# Design review: a helical minibinder for a DUF4913 domain

This site on a DUF4913 domain-containing protein from Geodermatophilaceae mixes exposed leucines and small alanines with charged side chains and open loop backbone. A binder has to cover the nonpolar surface without leaving the neighbouring polar groups short of partners.

Target sequence: MTSSQLAVPFPKPPQEVRRALEQLRLAEDAGLAPTGLPLLDRPWDPATCSAVVRQQLWPWLDDVAAWLNHTYAWQTTYAIPSCWPTHPHLVQELAVLACLRITAAAAMVPHGLEEWHRYALPTFHARMSERLSTGCPPGRHTDWPARSRAADYDSPKAAEARRALFDRDLGPTPPPGSEP

Starting design, a 68-residue minibinder with two helices: SKKKKKLRKKYPEYKELLANMKKKFKKPVSKAKKHGASKSEEELLKAQKKVVKKAKKVLKKIKKELKK

In silico complex, binder last:
């Protein structure tokens, strides 16, 4: 049982993720240009993915996060927190990192994988470390400092104030219900 | 031929691609029929319809080649 597991393998993408990636490759080969709203799921951009794809995407990304923590998180600042799905930037960026790794590992030359190690991974770690500088203690989630600023931005008072500034610039405008 | 063998392997994959694109295109079309569409939404719908039509042409061309 002492295996040859010095190099723990990158988690294999599940069937629906693989299918989505293959469909994008086929569309590219056929010269189809995606424009406007996505007609195809893009696993690197979860917001484009159907529930069917996301059902398999999230557990796979969770496996990728665990693999990254086991393989590359030699310092605590590089560890992906257990609450990662509650951090919007990690939800967006982990998918990209994982899909870049798939492409890099599939190449017939080492250049892509070398770049993944040299650029993609360290910049992911740096951005994550910066954004989580206040930390999420083990087993606990801590919201990011600017979350209250987003709530303030969304408030009716702030929205009204912004609209008043826009209206001042534009002069008299028809009521919103009379627009196209 | 070698080209024909490759096309035979890819045909089911292209058929699935077209089916998926048609399925995903239904929702914006239904929404536009029900609620109307802005000018920018109409342009996006046109672009998406064009891509679906091109995929249909690709699939038809492959099928014709396989039949001979």
């Amino acid at each position: 049982m002492t295996s040859s597991q010095l190099a723990v393998p990158f988690p294999k993408p599940p069937q629906e993720v693989r299918r989505a990636l293959e469909q994008l490759r086929l569309a590219e080969d056929a010269g189809l240009a995606p424009t406007g709203l996505p007609l195809l799921d893009r696993p690197w951009d979860p917001a484009t993915c159907s529930a069917v794809v996301r059902q398999q995407l999230w557990p796979w990304l969770d496996d990728v996060a665990a693999w990254l923590n086991h393989t590359y998180a030699w310092q605590t600042t590089y560890a992906i927190p257990s609450c990662w799905p509650t951090h919007p930037h990690l939800v967006q960026e982990l998918a990209v990192l994982a899909c870049l790794r798939i492409t890099a590992a599939a190449a017939m030359v080492p250049h892509g994988l070398e770049e993944w190690h040299r650029y993609a991974l360290p910049t992911f770690h740096a951005r994550m470390s910066e954004r989580l500088s206040t930390g999420c203690p083990p087993g606990r989630h801590t919201d990011w400092p600017a979350r209250s600023r987003a709530a303030d931005y969304d408030s009716p008072k702030a929205a009204e104030a912004r609209r008043a500034l826009f209206d001042r610039d534009l002069g008299p405008t028809p009521p919103p219900g009379s627009e196209p | 031929s070698k080209k024909k063998k490759k096309l035979r392997k890819k045909y089911p994959e292209y058929k699935e691609l077209l089916a998926n694109m048609k399925k995903k295109f239904k929702k914006p079309v239904s929404k536009a029929k029900k609620h109307g569409a802005s000018k920018s939404e109409e342009e996006l719908l046109k672009a998406q319809k064009k891509v679906v039509k091109k995929a249909k042409k690709v699939l038809k061309k492959i099928k014709k080649e396989l039949k001979k």

All structures and binding outcomes here are predictions from a modelled interface, and none is measured. Each variant carries mutations in the binder and is compared with the template, the best design up to that point.

## 1. K15Y/M21I

In the binder's first helix, Lys15 has no steady target contact, while Met21 rests against target Leu32 and Leu40. The pair of mutations is computed to be unfavorable. No reliable pose emerges. Branched isoleucine may fit between the leucines less well than flexible methionine, though Tyr15 could also contribute.

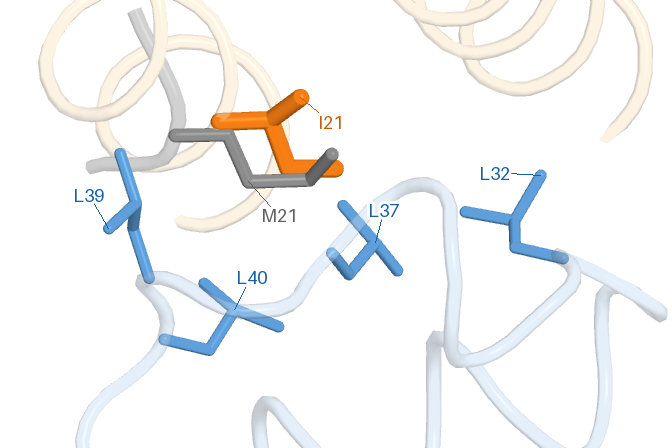
M21I beside target Leu32, Leu39 and Leu40, with the old side chain gray, the new one orange and target residues blue. Here and below, any dashes link polar atoms that lie close in one sampled model; the discussion ignores those that don't recur across predictions.

## 2. L17H/N20D

Binder Leu17 sits among target Gln23, Leu26, Ala27 and Leu40, and binder Asn20 hydrogen-bonds to that glutamine. The variant underperforms badly in silico. It cannot be placed with confidence. Polar histidine probably suits this largely nonpolar cluster poorly, and aspartate lacks asparagine's hydrogen-bond donor.

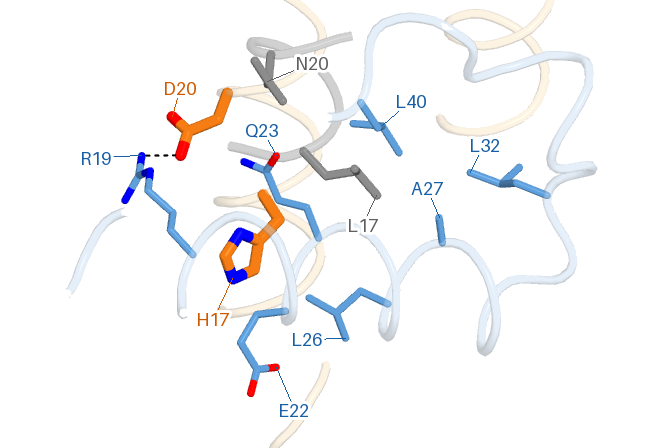
L17H/N20D with target Gln23, Leu26, Ala27 and Leu40.

## 3. Y14H/V58I

Binder Tyr14 lies against target Leu26, and Val58, on the binder's second helix, touches target Ala30. The calculation disfavors the change. With the pose uncertain, one possible reason is that histidine offers the target leucine a smaller, more polar ring.

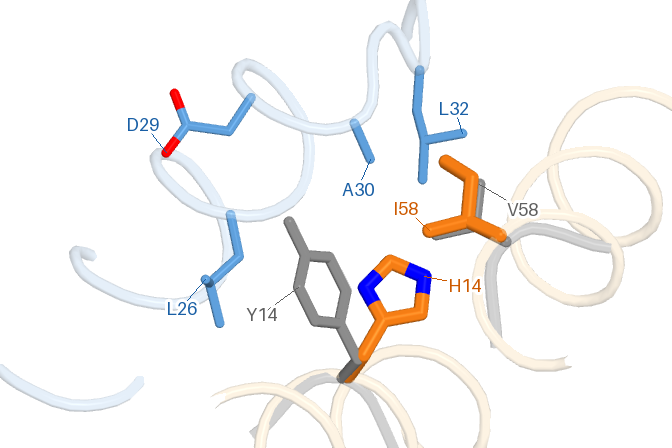
Y14H/V58I laid onto the template's pose, near target Leu26 and Ala30.

## 4. L17D/M21W

Binder Leu17 and Met21 share target Leu40, with the former also meeting the target helix and the latter target Leu32. The predicted effect is negative. No dependable pose is found. Burying aspartate's charge is likely costly, and tryptophan may crowd the nearby leucines.

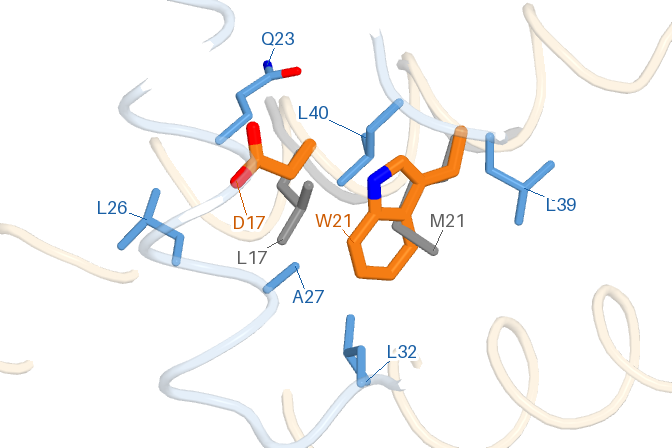
L17D/M21W superimposed on the template's pose, with target Leu26, Leu32 and Leu40.

## 5. Y14L/E16Y

These mutations replace the binder ring that covers target Leu26 and the glutamate that pairs with target Arg19. The variant underperforms in silico. Its placement is unresolved, but tyrosine cannot form the salt bridge, and leucine reaches less far than the ring it replaces.

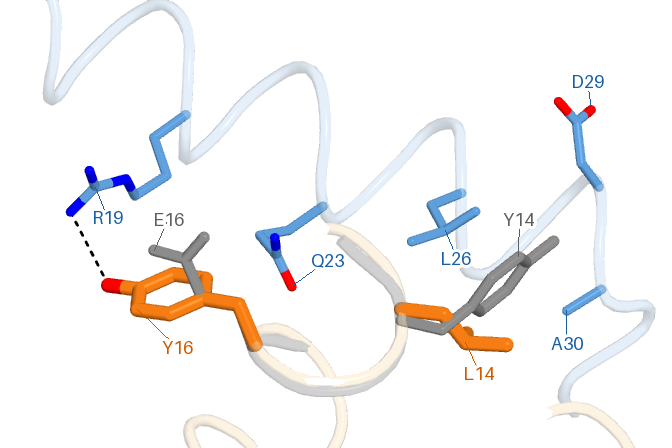
Y14L/E16Y near target Arg19, Gln23 and Leu26.

## 6. E13L/K24R

Binder Glu13 lies near the like charge of target Glu22. Binder Lys24 crosses target Leu39 and Leu40, pairs with Asp41 and hydrogen-bonds to the Thr48 backbone. The modelled interface improves, and this variant becomes the template.

Leu13 now touches target Leu26. Arg24 keeps the lysine's contacts and adds a hydrogen bond to the target's Pro38 backbone, while binder Val52 meets target Leu39. Both relief of charge repulsion and arginine's additional donors may help.

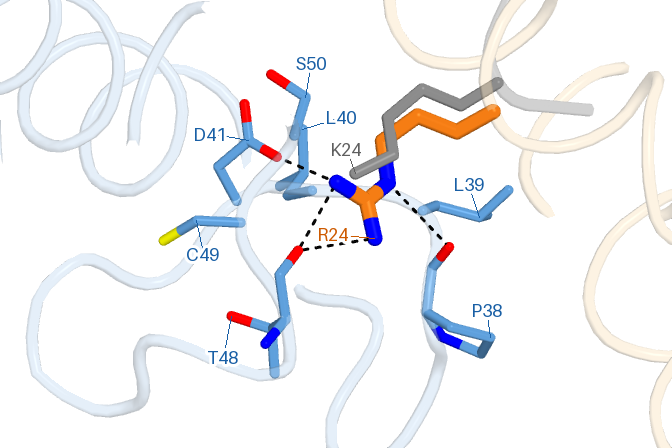
K24R with target Pro38, Asp41 and Thr48.

## 7. N20T/M21L/L44M/A55M

In the template, Asn20 bonds to target Gln23 and Met21 touches target Leu40. On the second helix, Leu44 grazes target Leu37 and Pro38, and Ala55 meets target Leu32. The calculation favors the combination, and all four mutations carry forward.

Thr20 hydrogen-bonds to both target Arg19 and Gln23, and Leu21 spans target Leu39 and Leu40. Met44 settles against target Pro38, while Met55 covers target Ala30 and Leu32. Broader nonpolar coverage plausibly offsets Arg24 trading its earlier backbone bonds for one to target Leu39.

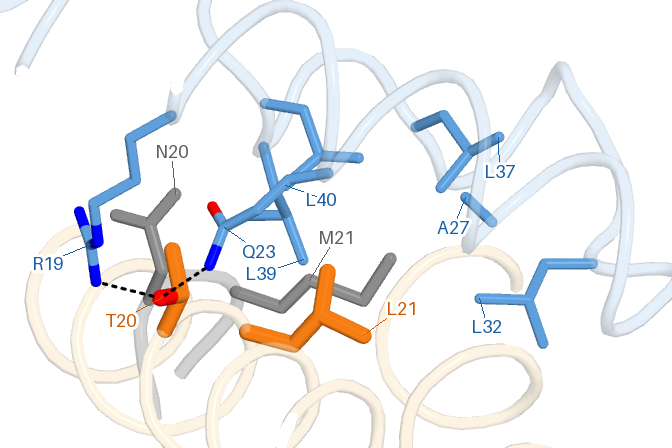
N20T/M21L facing target Arg19, Gln23, Leu39 and Leu40.

## 8. A47E/Q48L

On the second helix, Ala47 contacts target Thr35, and Gln48 lies against target Gly36 and Leu39. The predicted effect is about neutral, so the template stays. Leu48 meets target Pro38 and Leu39, but Glu47 only brushes target Thr35 and binder Met44 leaves the proline. Gains and losses may cancel.

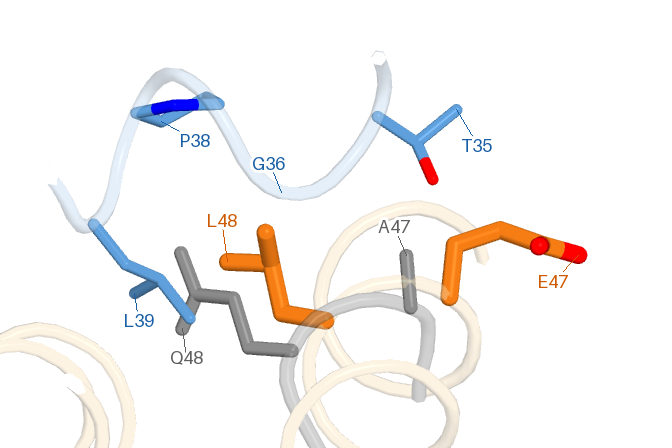
A47E/Q48L along target Thr35, Gly36, Pro38 and Leu39.

## 9. L13E/Y14H/R24K/M55A

Binder Leu13 and Tyr14 share target Leu26, and the tyrosine also reaches target Ala30. Arg24 engages target Leu39 and Asp41, and Met55 covers target Ala30 and Leu32. The modelled interface deteriorates.

Glu13 again approaches target Glu22, neither His14 nor Ala55 reaches target Ala30, and Ala55 scarcely meets target Leu32. Lys24 keeps the salt bridge, so renewed repulsion and thinner packing seem the likelier causes.

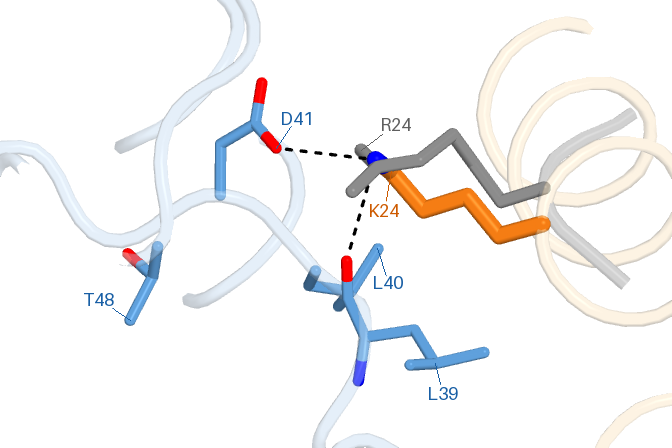
R24K beside target Leu39, Leu40 and Asp41.

## 10. E16W/L17S/F25A

Binder Glu16 pairs with target Arg19, Leu17 nestles among target Gln23, Leu26, Ala27 and Leu40, and binder Phe25 skims target Leu39. This set is computed to be strongly unfavorable. No credible pose results. Small, polar serine probably leaves the cluster unfilled, while tryptophan forfeits the charge pair.

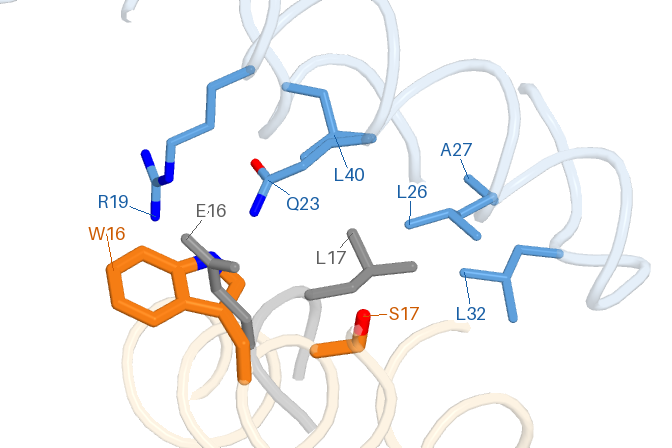
E16W/L17S laid onto the template's pose, with target Arg19, Gln23 and Leu26.

## 11. Y14H/L21M/R24K

Tyr14 contacts target Leu26 and Ala30, Leu21 spans target Leu39 and Leu40, and Arg24 pairs with target Asp41. The predicted effect is sharply negative. No trustworthy pose is available to explain it. Methionine and lysine both made contacts in the starting design, which casts suspicion on His14 or on the combination.

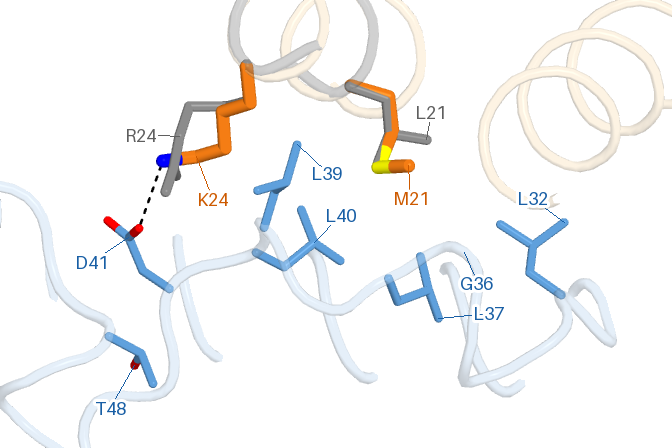
L21M/R24K near target Leu39, Leu40 and Asp41.

## 12. E16D/P28G

In the first helix, Glu16 forms the salt bridge to target Arg19, while Pro28 has no steady target partner. The variant outperforms the template in silico and replaces it.

The shorter Asp16 keeps the bridge and adds a hydrogen bond to target Gln23. Gly28 makes no steady contact, though removing proline could let the backbone adjust. The second helix gains contacts with target Thr35 and Leu37 as the first loses some others, so the cause is unclear.

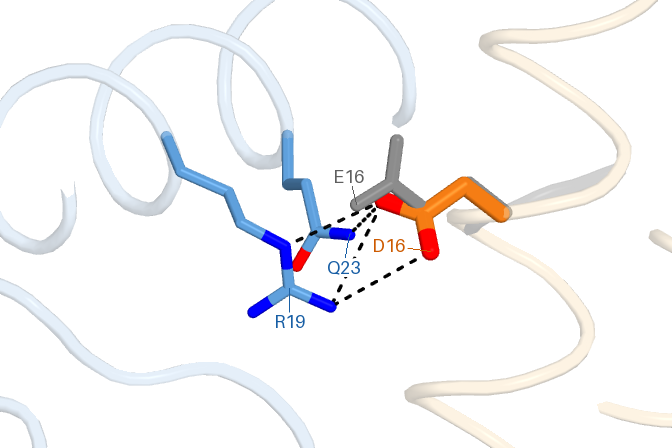
E16D with target Arg19 and Gln23.

## 13. K54H/M55F/K56E

Binder Lys54 and Met55 both lean on target Leu32, and Lys56 has no steady target contact. These mutations are computed to be favorable and enter the template.

Phe55 covers target Ala27, Ala30 and Leu32, and His54 hydrogen-bonds to the target's Ala30 backbone. Binder Tyr14 regains that alanine and bonds to the backbone of target Leu26, which binder Leu13 touches again. The small alanines plausibly leave room for a broad, flat ring.

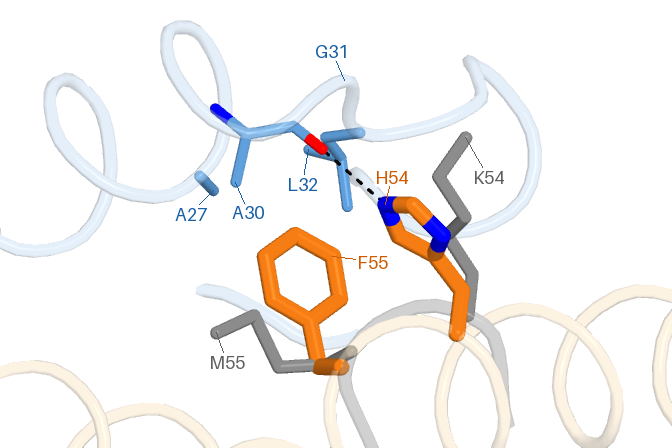
K54H/M55F against target Ala27, Ala30, Gly31 and Leu32.

## 14. L21M/R24Y/F55W/V58Y

Leu21 rests on target Leu39 and Leu40, while Arg24 links target Asp41 with nearby backbone. Phe55 covers target Ala27, Ala30 and Leu32, and Val58 also touches target Ala30. The variant is disfavored by the calculation.

Met21 adds target Pro34, Tyr24 hydrogen-bonds to target Asp41 and the Thr48 and Ser50 backbone, and Trp55 and Tyr58 both engage target Leu32. These contacts do not readily explain the result. Losing the salt bridge and loosening binder Tyr14 may outweigh them.

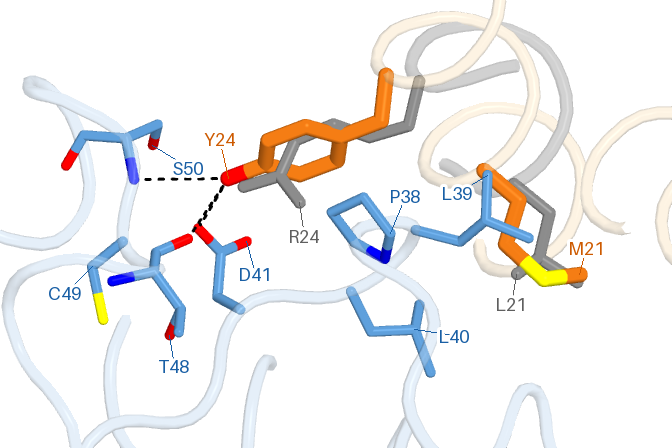
L21M/R24Y with target Leu39, Leu40, Asp41 and Ser50.

## 15. E42K/F55A

Binder Glu42 makes no steady target contact, whereas Phe55 lies across target Ala27, Ala30 and Leu32. The modelled interface deteriorates severely. Ala55 retains only the leucine, and binder Leu13 and Tyr14 also lose contacts. The missing ring is the likelier cause, although the charge reversal is not tested separately.

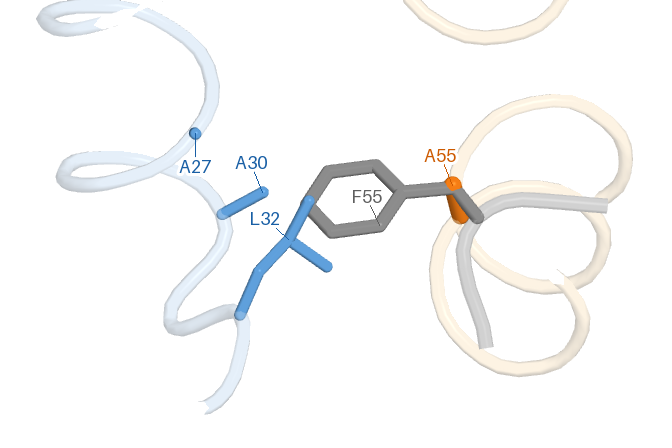
F55A opposite target Ala27, Ala30 and Leu32.

## 16. L17F/L21F/R24M

Leu17 fits against target Gln23, Leu26 and Ala27, Leu21 against target Leu39 and Leu40, and Arg24 bonds to target Asp41 and nearby backbone. The calculation strongly disfavors this variant. Its pose is undetermined. The rings may be too bulky here, and methionine supplies neither arginine's charge nor its donors.

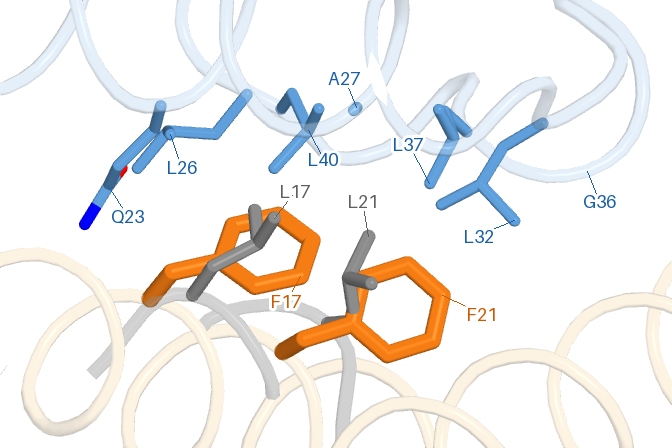
L17F/L21F among target Gln23, Leu26, Ala27 and Leu40.

## 17. R24K/F55R

Arg24 bonds to target Asp41 and the Pro38 and Thr48 backbone, while Phe55 caps target Ala27, Ala30 and Leu32. In silico, the variant underperforms by a wide margin.

Lys24 keeps the salt bridge but drops the bond to the proline. Arg55 touches only the leucine, and binder Tyr14 and His54 lose their backbone bonds. A charged group is probably a poor cover for the alanine patch.

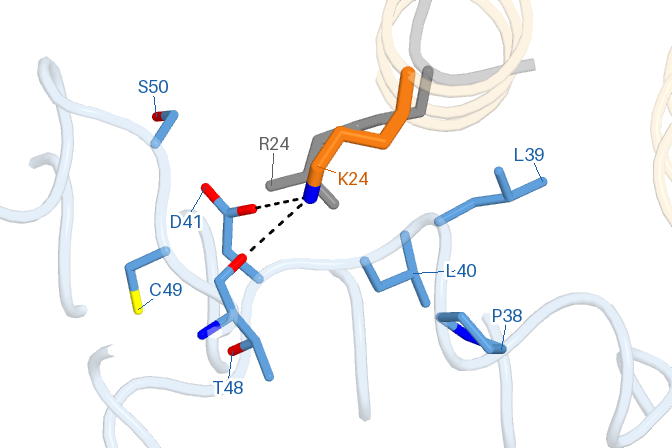
R24K near target Pro38, Asp41 and Thr48.

## 18. K2E/Y14H/F55A/K64A

Binder Lys2 and Lys64 have no steady target partners. Tyr14 engages target Leu26 and Ala30, while Phe55 covers target Ala27, Ala30 and Leu32. The predicted effect is strongly negative. His14 still touches target Leu26 but lacks the backbone bond, and Ala55 merely grazes target Leu32. Uncovering the alanines is again a plausible cause.

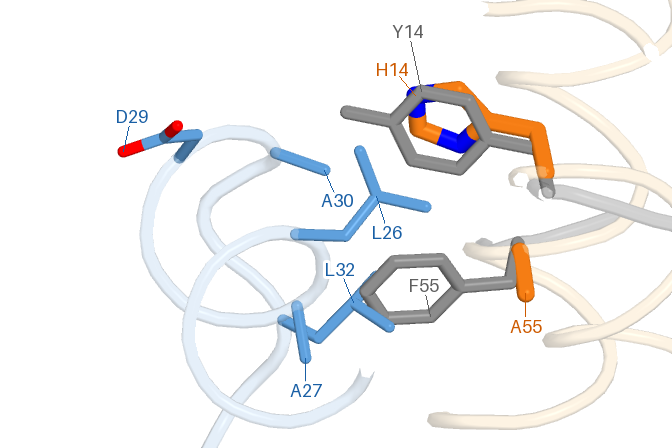
Y14H/F55A with target Leu26, Ala27, Ala30 and Leu32.

## The resulting design

The best design is variant 13, which also carries the changes accumulated through variants 6, 7 and 12. It far outperforms the starting design in silico, and its interface is predicted with confidence.

Final sequence: SKKKKKLRKKYPLYKDLLATLKKRFKKGVSKAKKHGASKSEEEMLKAQKKVVKHFEKVLKKIKKELKK

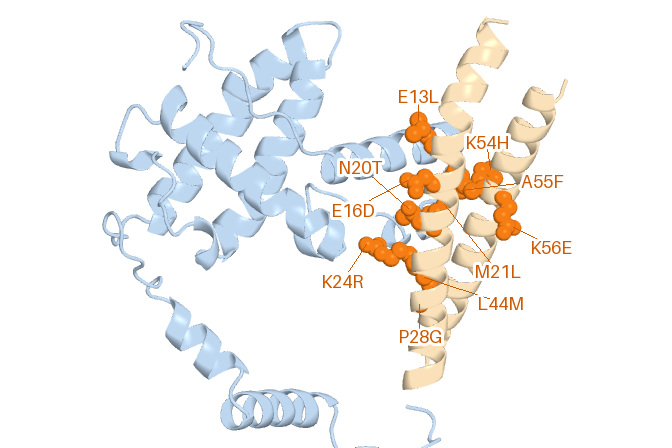
The final complex, with the target pale blue, the binder pale orange and side chains that differ from the start as orange spheres.

## What this target wants from a binder

Every variant combines mutations, so preferences at individual positions are inferences. At the centre, the predictions favor medium-sized nonpolar side chains: Leu17 against target Gln23, Leu26 and Ala27, and Leu21 against target Leu39 and Leu40. Beside them they favor the binder rings Tyr14 and Phe55 around target Ala30, supported by a nonpolar Leu13 and a backbone bond from His54.

For polar contacts, the predictions favor an acidic residue at binder position 16 and a small hydrogen-bonding one at 20, both facing target Arg19 and Gln23. At 24 they favor arginine, which reaches target Asp41 and backbone together. Binder positions 47 and 48 appear more tolerant.

The predictions argue against polar residues at 17, histidine at 14, glutamate at 13, large rings at 17 or 21, an uncharged residue at 24, and replacing Phe55 with a tiny or charged side chain.